# Substitutions in an antibody Fv against a DUF2249 protein

The target is a DUF2249 domain-containing protein from Thermoprotei: MTKYRLRVKSAKDLEDKLLVLRGGLKKDDRLEVILSNFYDLPKIPRILIKLGFSLIRAHELPNGDVVMEIVFRFPPRKV

The starting Fv, numbered sequentially along each chain: VH: EVQLVESGGGLVQPDGSLRLSCAVSGYSKSSLHVLNWIRQTPGKGLEWVASVYTKRLKYYNPSVKGRITISRDGSKNTFYLQMNSLRAEDTAVYYCAKGDLRVDFGILDVWGQGTLVTVSS VL: DIQLTQSPSSLSASVGDRVTITCRASKSISEDGDNILNWYQQKPGRAPKLLIYAASNLQSGVPSRFSGSGSGTHFTLTISSLQPEDFATYYCQQDYDGVLTFGQGTKVEIK

This is the structural model for those sequences.
Amino acid sequence: MTKYRLRVKSAKDLEDKLLVLRGGLKKDDRLEVILSNFYDLPKIPRILIKLGFSLIRAHELPNGDVVMEIVFRFPPRKV
Amino acid sequence: EVQLVESGGGLVQPDGSLRLSCAVSGYSKSSLHVLNWIRQTPGKGLEWVASVYTKRLKYYNPSVKGRITISRDGSKNTFYLQMNSLRAEDTAVYYCAKGDLRVDFGILDVWGQGTLVTVSS
Amino acid sequence: DIQLTQSPSSLSASVGDRVTITCRASKSISEDGDNILNWYQQKPGRAPKLLIYAASNLQSGVPSRFSGSGSGTHFTLTISSLQPEDFATYYCQQDYDGVLTFGQGTKVEIK
């Protein structure tokens, strides 16, 4: 089930929020993210991959916002 | 298995108009796809023409901006390339090719077989 | 805008040869290991086919004799032992902020 639901204003905002939340996530935790600055959509895949998330699905809302379901797949290394 | 099928190519007069279509089938219905139009000529090789991410987010090669419009009909998974004021240099095979939001939009993992546009000179 | 220059423009080779194709970008296209340089194979009369994505990742269904490497402005595609079905034209491609560019292509012909 979805652990967190986020509304983010930009790719930067998403990255900042995921960095904070990541420390408390377990493998396979799911998040729902609503991106309001759709001009940043091309930047999203790399941010997700860099932070250890995978995109499960996405769709466009009538107002242009993009809703994404992401899953945490690569927990931080043990160091 | 994802498939792309282009249609709408043919012979057109200079300064004429033509609309190309790209029908997308066989993909995951829960994912956004970025559709790209790529054209090819013997002299210039592969040239990117336009991309559509969403109804509101589109990119164009500067060489075609103002003459060409890309669009998406999300309900039918069909994408269009409207070409106006056509010139001899627009003669090419036009491919549609897709990216996938799940990996990276810049990766063109599936291509159609192409449709030929010939602008008579 | 980023220009991609491939070398050589064409080459002749025999089955079993090791082939290396170079793609040079006019600006660095990698930041902290984010390489968005892709490679395609195209045979006459057919659409391009993705071989390598993000500089070095082999696309599903592509033979392991194909490999890619590089970062920044310098990228290579290598075919370790050329097969008859590998005679084709190869293109590099990048995406920078929604703008796509292709190299001019490298034609690999039978010697």

Every structure and every effect on binding described here comes from computation, not from experiment.

1. Heavy-chain Leu101, in CDR-H3, rests against target Leu41, Pro45 and Leu55. If we change Leu101 to Gln, would you expect a stronger or weaker binder? Much stronger, by prediction, and this becomes the working design. The glutamine hydrogen-bonds to the backbone of target Ile56, while heavy-chain Arg102 leaves target Leu55. Satisfying a polar group on a target strand is probably worth more here than the leucine's packing.

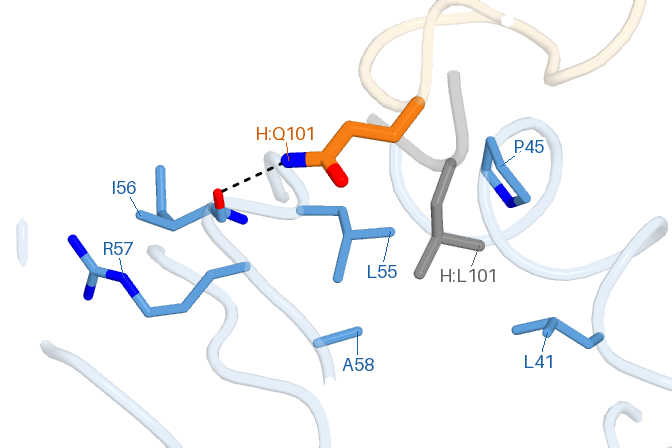
Heavy-chain Leu101 to Gln near target Leu55 and Ile56, with the old side chain gray, the new one orange and target residues blue. Here and below, any dashes link polar atoms that lie close in one sampled model; the discussion ignores those that don't recur across predictions.

2. Heavy-chain Leu32, in CDR-H1, touches target Ala58, and their backbones share a hydrogen bond; light-chain Ile36, in CDR-L1, lies against target Arg46. Should Leu32 to Gly with Ile36 to Val go into affinity maturation? No, predicted binding falls sharply, so the working design stands. No reliable pose emerges. Both substitutions remove nonpolar bulk, and glycine may also loosen its loop.

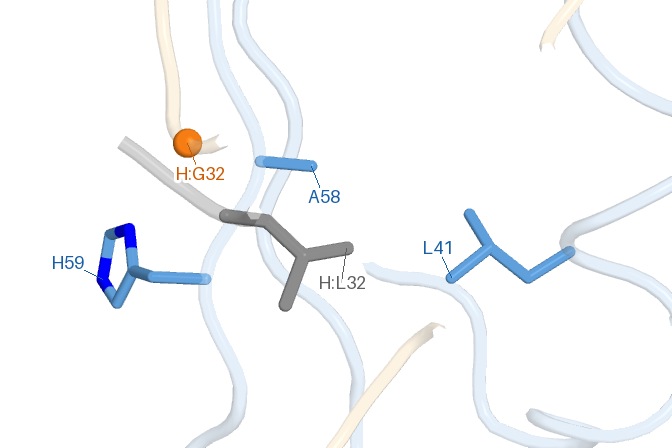
Heavy-chain Leu32 to Gly near target Leu41, Ala58 and His59.

3. In CDR-H3, heavy-chain Arg102 grazes target Pro45 and Ile49, and heavy-chain Val103 sits against that isoleucine. If Arg102 to Phe and Val103 to Trp were the only differences, would binding stay the same? No, it is predicted to drop steeply. The phenylalanine only brushes target Ala58, the tryptophan covers target Pro45 and Leu55, and heavy-chain Gln101 loses its hydrogen bond. The large rings may crowd the glutamine out.

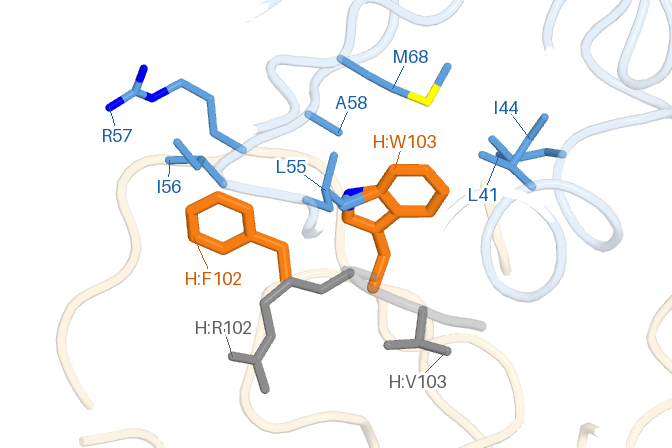
Heavy-chain Arg102 to Phe and Val103 to Trp near target Leu55, Ile56 and Ala58, with the old binder laid onto the new pose.

4. Heavy-chain Leu57, in CDR-H2, nestles against target Phe38, Tyr39 and Pro42. Is Leu57 to Ile a downgrade? Yes, a large predicted one, and the antibody cannot be placed with confidence. The two residues are isomers, so shape is the likely issue: branching next to the backbone may fit this helical patch poorly.

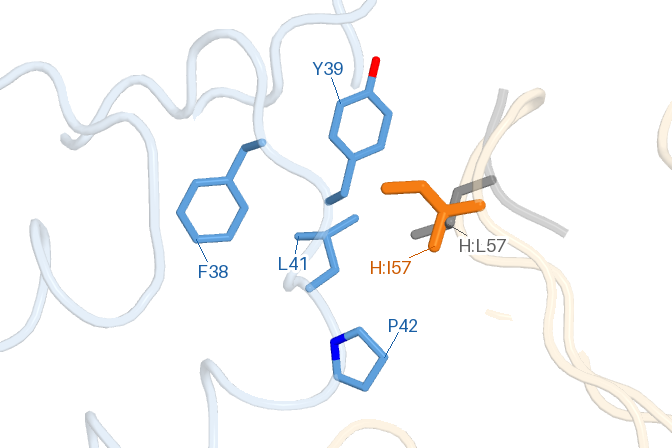
Heavy-chain Leu57 to Ile beside target Phe38, Tyr39 and Pro42.

5. In CDR-H2, heavy-chain Tyr53 contacts target Leu41 and Pro42, and heavy-chain Tyr59 meets the same proline. Would you keep or drop Tyr53 to Phe with Tyr59 to Gly? Drop them; computed binding suffers badly. The pose is too uncertain to read. Removing a whole ring beside the proline seems costlier than removing a hydroxyl, but this trial cannot separate the two.

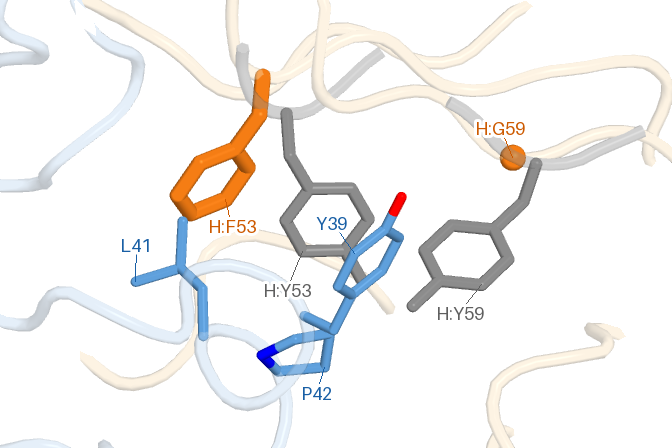
Heavy-chain Tyr53 to Phe and Tyr59 to Gly near target Leu41 and Pro42, with the variant laid onto the earlier design's pose.

6. Heavy-chain Lys55, in CDR-H2, leans on target Glu60 and hydrogen-bonds to it through its own backbone. Does Lys55 to Tyr raise, lower or preserve binding? It greatly lowers predicted binding. Tyrosine keeps both interactions, so the contacts do not explain the result. Losing a positive charge near the glutamate is one possibility.

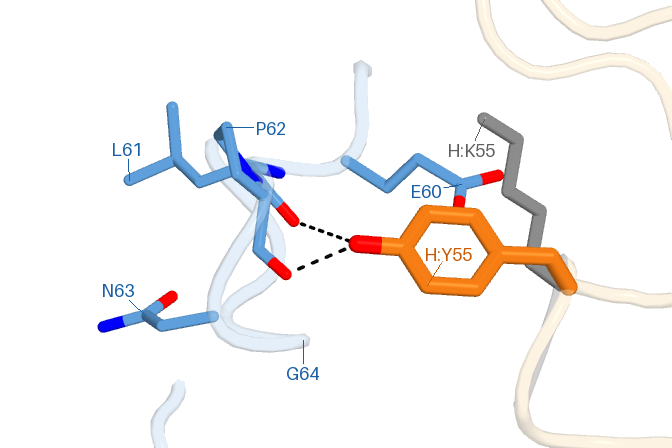
Heavy-chain Lys55 to Tyr beside target Glu60, Pro62 and Asn63.

7. Heavy-chain Thr54, also in CDR-H2, touches target Glu60. Would Thr54 to His give a stronger or weaker binder? Far weaker, as modelled. Histidine keeps that contact, reaches target Phe38, Leu41 and Gly64, and hydrogen-bonds to the glycine's backbone. Despite further gains nearby, heavy-chain Tyr53 leaves target Leu41, and heavy-chain Arg56 loses its bond to target Pro62 and its packing against target Asn63. The larger residue apparently gains contacts at its neighbours' expense.

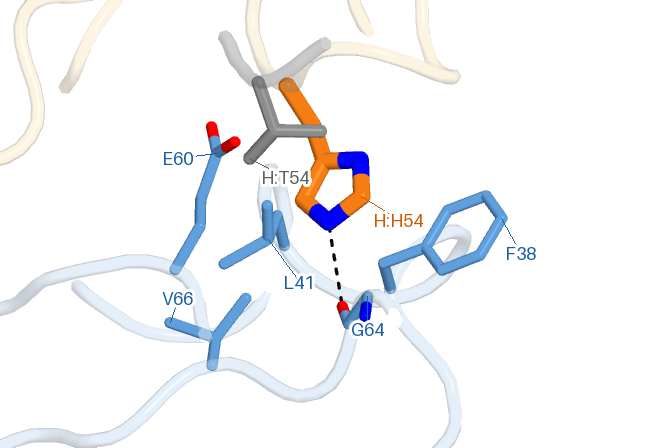
Heavy-chain Thr54 to His among target Phe38, Leu41, Glu60 and Gly64.

8. Heavy-chain Leu57 lies on target Phe38, Tyr39 and Pro42, while heavy-chain Asp104, in CDR-H3, skims target Pro45. Should Leu57 to Tyr and Asp104 to Asn go forward? No, they are predicted to undermine binding severely. Tyrosine hydrogen-bonds to the backbone of target Phe38 and trades Pro42 for Leu41, and asparagine settles onto target Pro45. But the pose shifts, and heavy-chain Lys55 and Arg56 lose their bonds to target Glu60 and Pro62, which may outweigh the gains.

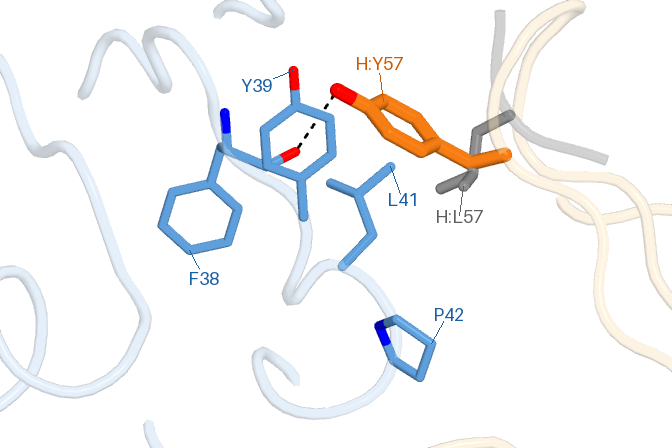
Heavy-chain Leu57 to Tyr beside target Phe38, Tyr39 and Leu41.

9. Heavy-chain Val103 rests on target Ile49. With Val103 to Pro alone, would binding remain the same? No, it is expected to decrease. Proline makes only glancing contact with target Pro45 and Ile49, although heavy-chain Gln101 and Asp104 gain packing against target Leu55 and Arg46, respectively. A poorer nonpolar fit or a constrained loop backbone could be responsible.

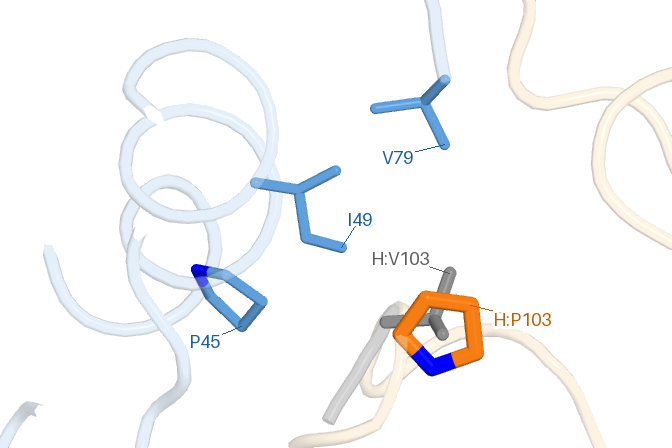
Heavy-chain Val103 to Pro near target Pro45 and Ile49.

10. Heavy-chain Ser30, in CDR-H1, lightly touches target Arg57, Ala58 and His59, and heavy-chain Thr54 meets target Glu60. Should we consider Ser30 to Asn with Thr54 to Ser a downgrade? Yes, a severe one in the prediction. There is no dependable pose to inspect. Threonine's methyl group may help seat CDR-H2, though the asparagine could equally be at fault.

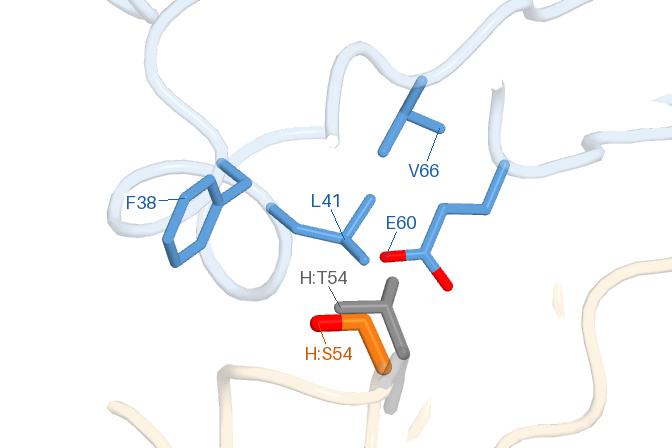
Heavy-chain Thr54 to Ser near target Phe38, Glu60 and Val66.

11. Heavy-chain His33, in CDR-H1, has no consistent target contact, whereas heavy-chain Phe105, in CDR-H3, covers target Leu41, Pro42 and Pro45. Would you keep His33 to Ile with Phe105 to Pro? Drop the pair; modelled binding is much worse. The proline reaches only target Pro45, and heavy-chain Gln101 loses its hydrogen bond. Lost aromatic packing is a plausible cause, though the isoleucine may contribute indirectly.

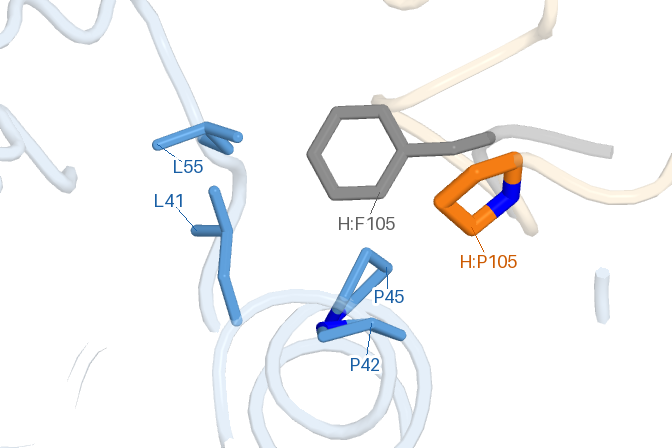
Heavy-chain Phe105 to Pro beside target Leu41, Pro42 and Pro45.

12. Heavy-chain Tyr53 spans target Leu41 and Pro42, and light-chain Asp34, in CDR-L1, just reaches target Arg46. Do Tyr53 to Ile and Asp34 to Thr raise, lower or preserve binding? They lower it substantially, by prediction. Target Arg46 gains packing from the threonine and a bond from the backbone of light-chain Asp95. However, isoleucine misses target Pro42, heavy-chain Thr54 and Arg56 lose packing, and heavy-chain Gln101 loses its bond. The heavy-chain losses seem to dominate.

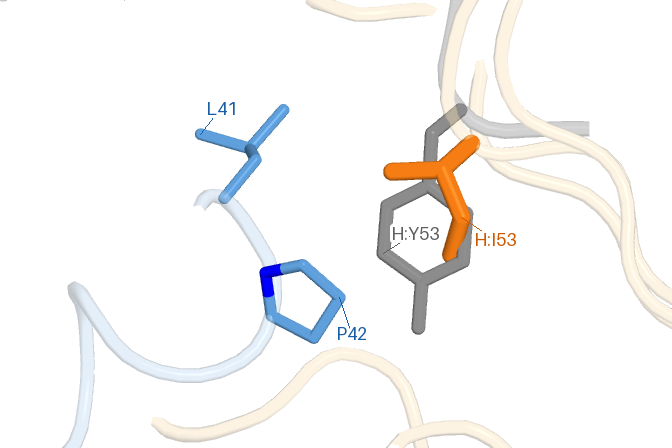
Heavy-chain Tyr53 to Ile beside target Leu41 and Pro42.

13. In CDR-L1, light-chain Glu31 has no lasting target contact, and light-chain Asp34 grazes target Arg46. Would Glu31 to Asp with Asp34 to Gln make a stronger or weaker binder? Stronger, as computed, and both join the working design. The new aspartate forms a salt bridge with target Arg46, while the glutamine lies against that arginine and hydrogen-bonds to its backbone. Light-chain Asp32 now pairs with target Lys50, light-chain Asp95 bonds to target Arg46, and heavy-chain Gln101 meets target Leu55. Fuller engagement of this basic helix probably helps, though neither substitution can be credited alone.

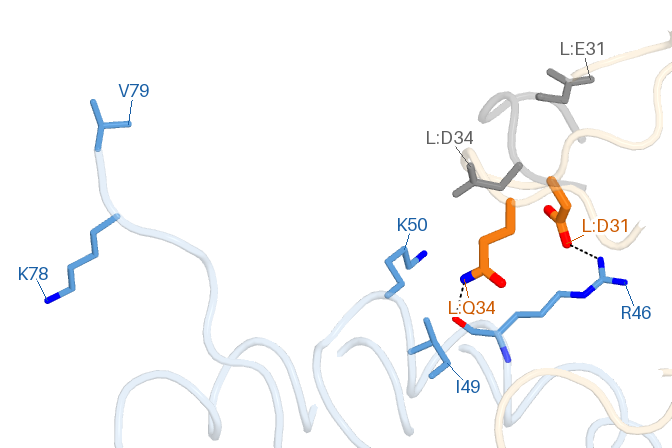
Light-chain Glu31 to Asp and Asp34 to Gln near target Arg46, Ile49 and Lys50.

14. Heavy-chain Asp104 now forms a salt bridge with target Arg46, and heavy-chain Tyr53 still covers target Leu41 and Pro42. Do Tyr53 to Leu and Asp104 to Leu belong in affinity maturation? No, predicted binding is far poorer. No convincing pose is found. Giving up a charge pair, an aromatic ring, or both could account for it.

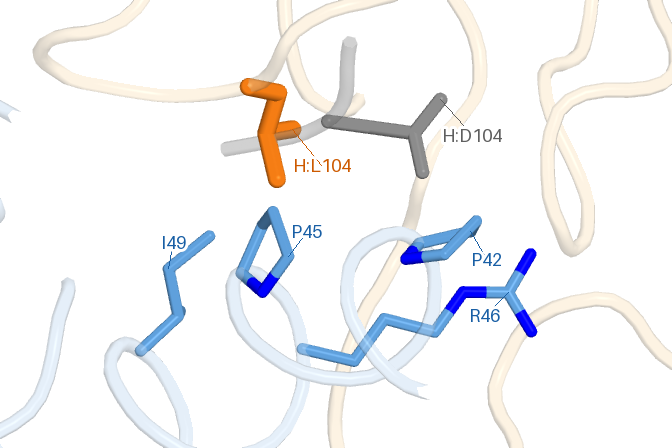
Heavy-chain Asp104 to Leu near target Pro45, Arg46 and Ile49.

15. Heavy-chain Val103 now only brushes target Pro45, Arg46 and Ile49, beside the salt bridge from heavy-chain Asp104 to that arginine. Would Val103 to Asp with Asp104 to Glu leave binding unchanged? No, a large decrease is predicted, and the placement becomes unreliable. Even near an arginine, extra charge may be costly against nonpolar residues, and the longer glutamate may misalign the bridge.

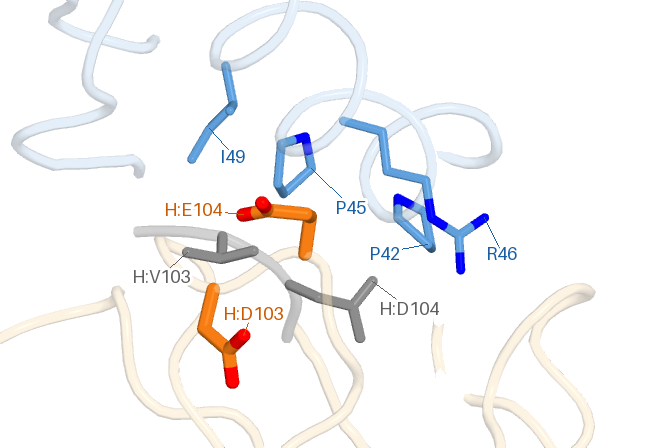
Heavy-chain Val103 to Asp and Asp104 to Glu near target Pro45, Arg46 and Ile49.

16. Heavy-chain Ser31, in CDR-H1, hydrogen-bonds to the backbone of target Ala58. Heavy-chain Arg56, in CDR-H2, lies along target Phe38, Asn63 and Gly64, bonding to the target backbone at Pro62 and Asn63. Is Ser31 to Glu with Arg56 to Asn a downgrade? Yes, by a wide computed margin. Glutamate merely skims target Arg57 and Ala58, and asparagine retains only target Phe38. Heavy-chain Lys55 picks up a bond to target Pro62, apparently too little to replace those lost.

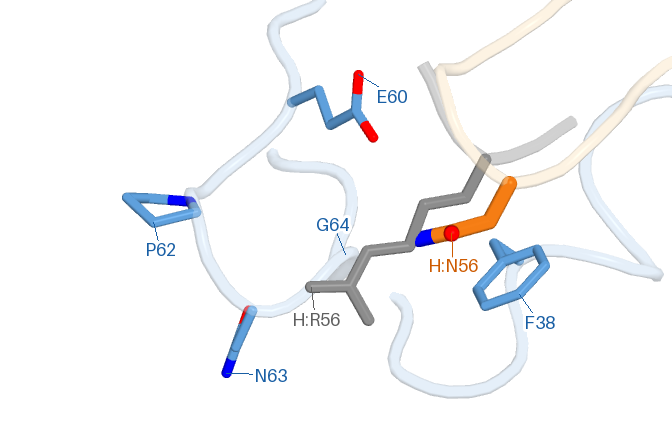
Heavy-chain Arg56 to Asn near target Phe38, Pro62 and Asn63.

17. In CDR-L1, light-chain Asp32 forms a salt bridge with target Lys50, and light-chain Ile36 touches target Arg46. Would you keep or drop Asp32 to Tyr with Ile36 to Leu? Keep both; predicted binding improves. Tyrosine spreads across target Lys43, Arg46, Ile47 and Lys50, and leucine stays against target Arg46. That arginine gains packing from light-chain Asp31, a salt bridge with light-chain Asp95 and a bond to the backbone of light-chain Tyr96. Together these plausibly repay the lost bridge, though each substitution's share is unknown.

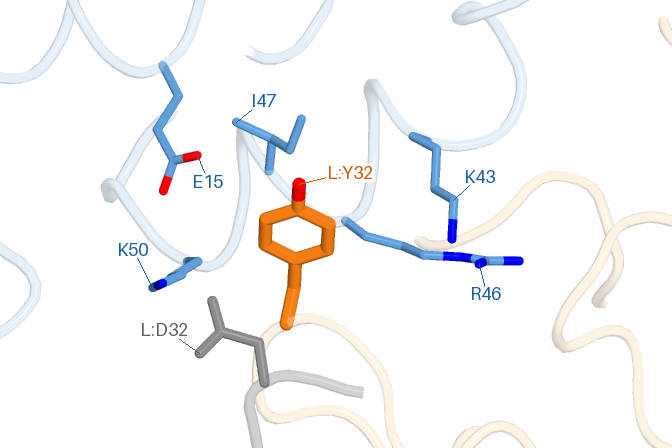
Light-chain Asp32 to Tyr beside target Lys43, Arg46, Ile47 and Lys50.

The best design overall carries heavy-chain Leu101 to Gln and light-chain Glu31 to Asp, Asp32 to Tyr, Asp34 to Gln and Ile36 to Leu. Its interface is confidently modelled, and it is predicted to bind far better than the start.

Its sequence: VH: EVQLVESGGGLVQPDGSLRLSCAVSGYSKSSLHVLNWIRQTPGKGLEWVASVYTKRLKYYNPSVKGRITISRDGSKNTFYLQMNSLRAEDTAVYYCAKGDQRVDFGILDVWGQGTLVTVSS VL: DIQLTQSPSSLSASVGDRVTITCRASKSISDYGQNLLNWYQQKPGRAPKLLIYAASNLQSGVPSRFSGSGSGTHFTLTISSLQPEDFATYYCQQDYDGVLTFGQGTKVEIK

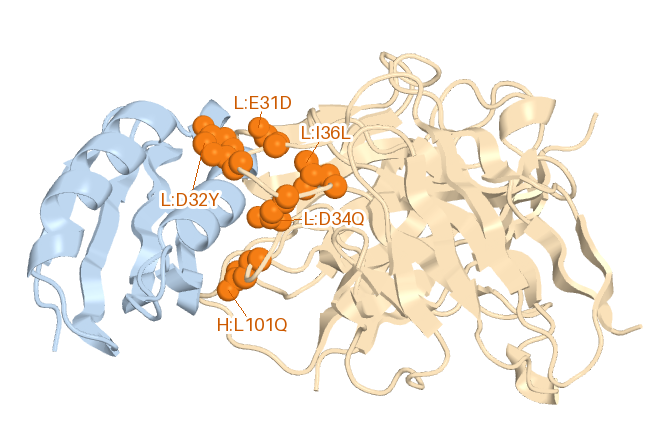
The final complex, with the target pale blue, the binder pale orange and side chains that differ from the start as orange spheres.

What, then, does this target want? Along its strands and the loop between them, the predictions favor hydrogen bonds to the backbone: heavy-chain Gln101 to target Ile56, heavy-chain Leu32 to target Ala58, and the long heavy-chain Arg56 to target Pro62 and Asn63. Beside target Glu60, they favor keeping the compact heavy-chain Thr54 and the positive heavy-chain Lys55.

On the nonpolar helical surface from target Phe38 to Ile49, they favor aromatic rings at heavy-chain Tyr53, Tyr59 and Phe105, with aliphatic heavy-chain Leu57 and Val103. Around target Arg46, they favor short acids at heavy-chain Asp104 and light-chain Asp31 and Asp95, with packing from light-chain Tyr32, Gln34 and Leu36. Many of these preferences rest on paired substitutions or on contacts alone.

The predictions discourage extra bulk in CDR-H2, isoleucine in place of heavy-chain Leu57, and the large rings, prolines and added charge tried in CDR-H3. Above all, they warn against gaining a contact at the cost of established hydrogen bonds to the target's backbone.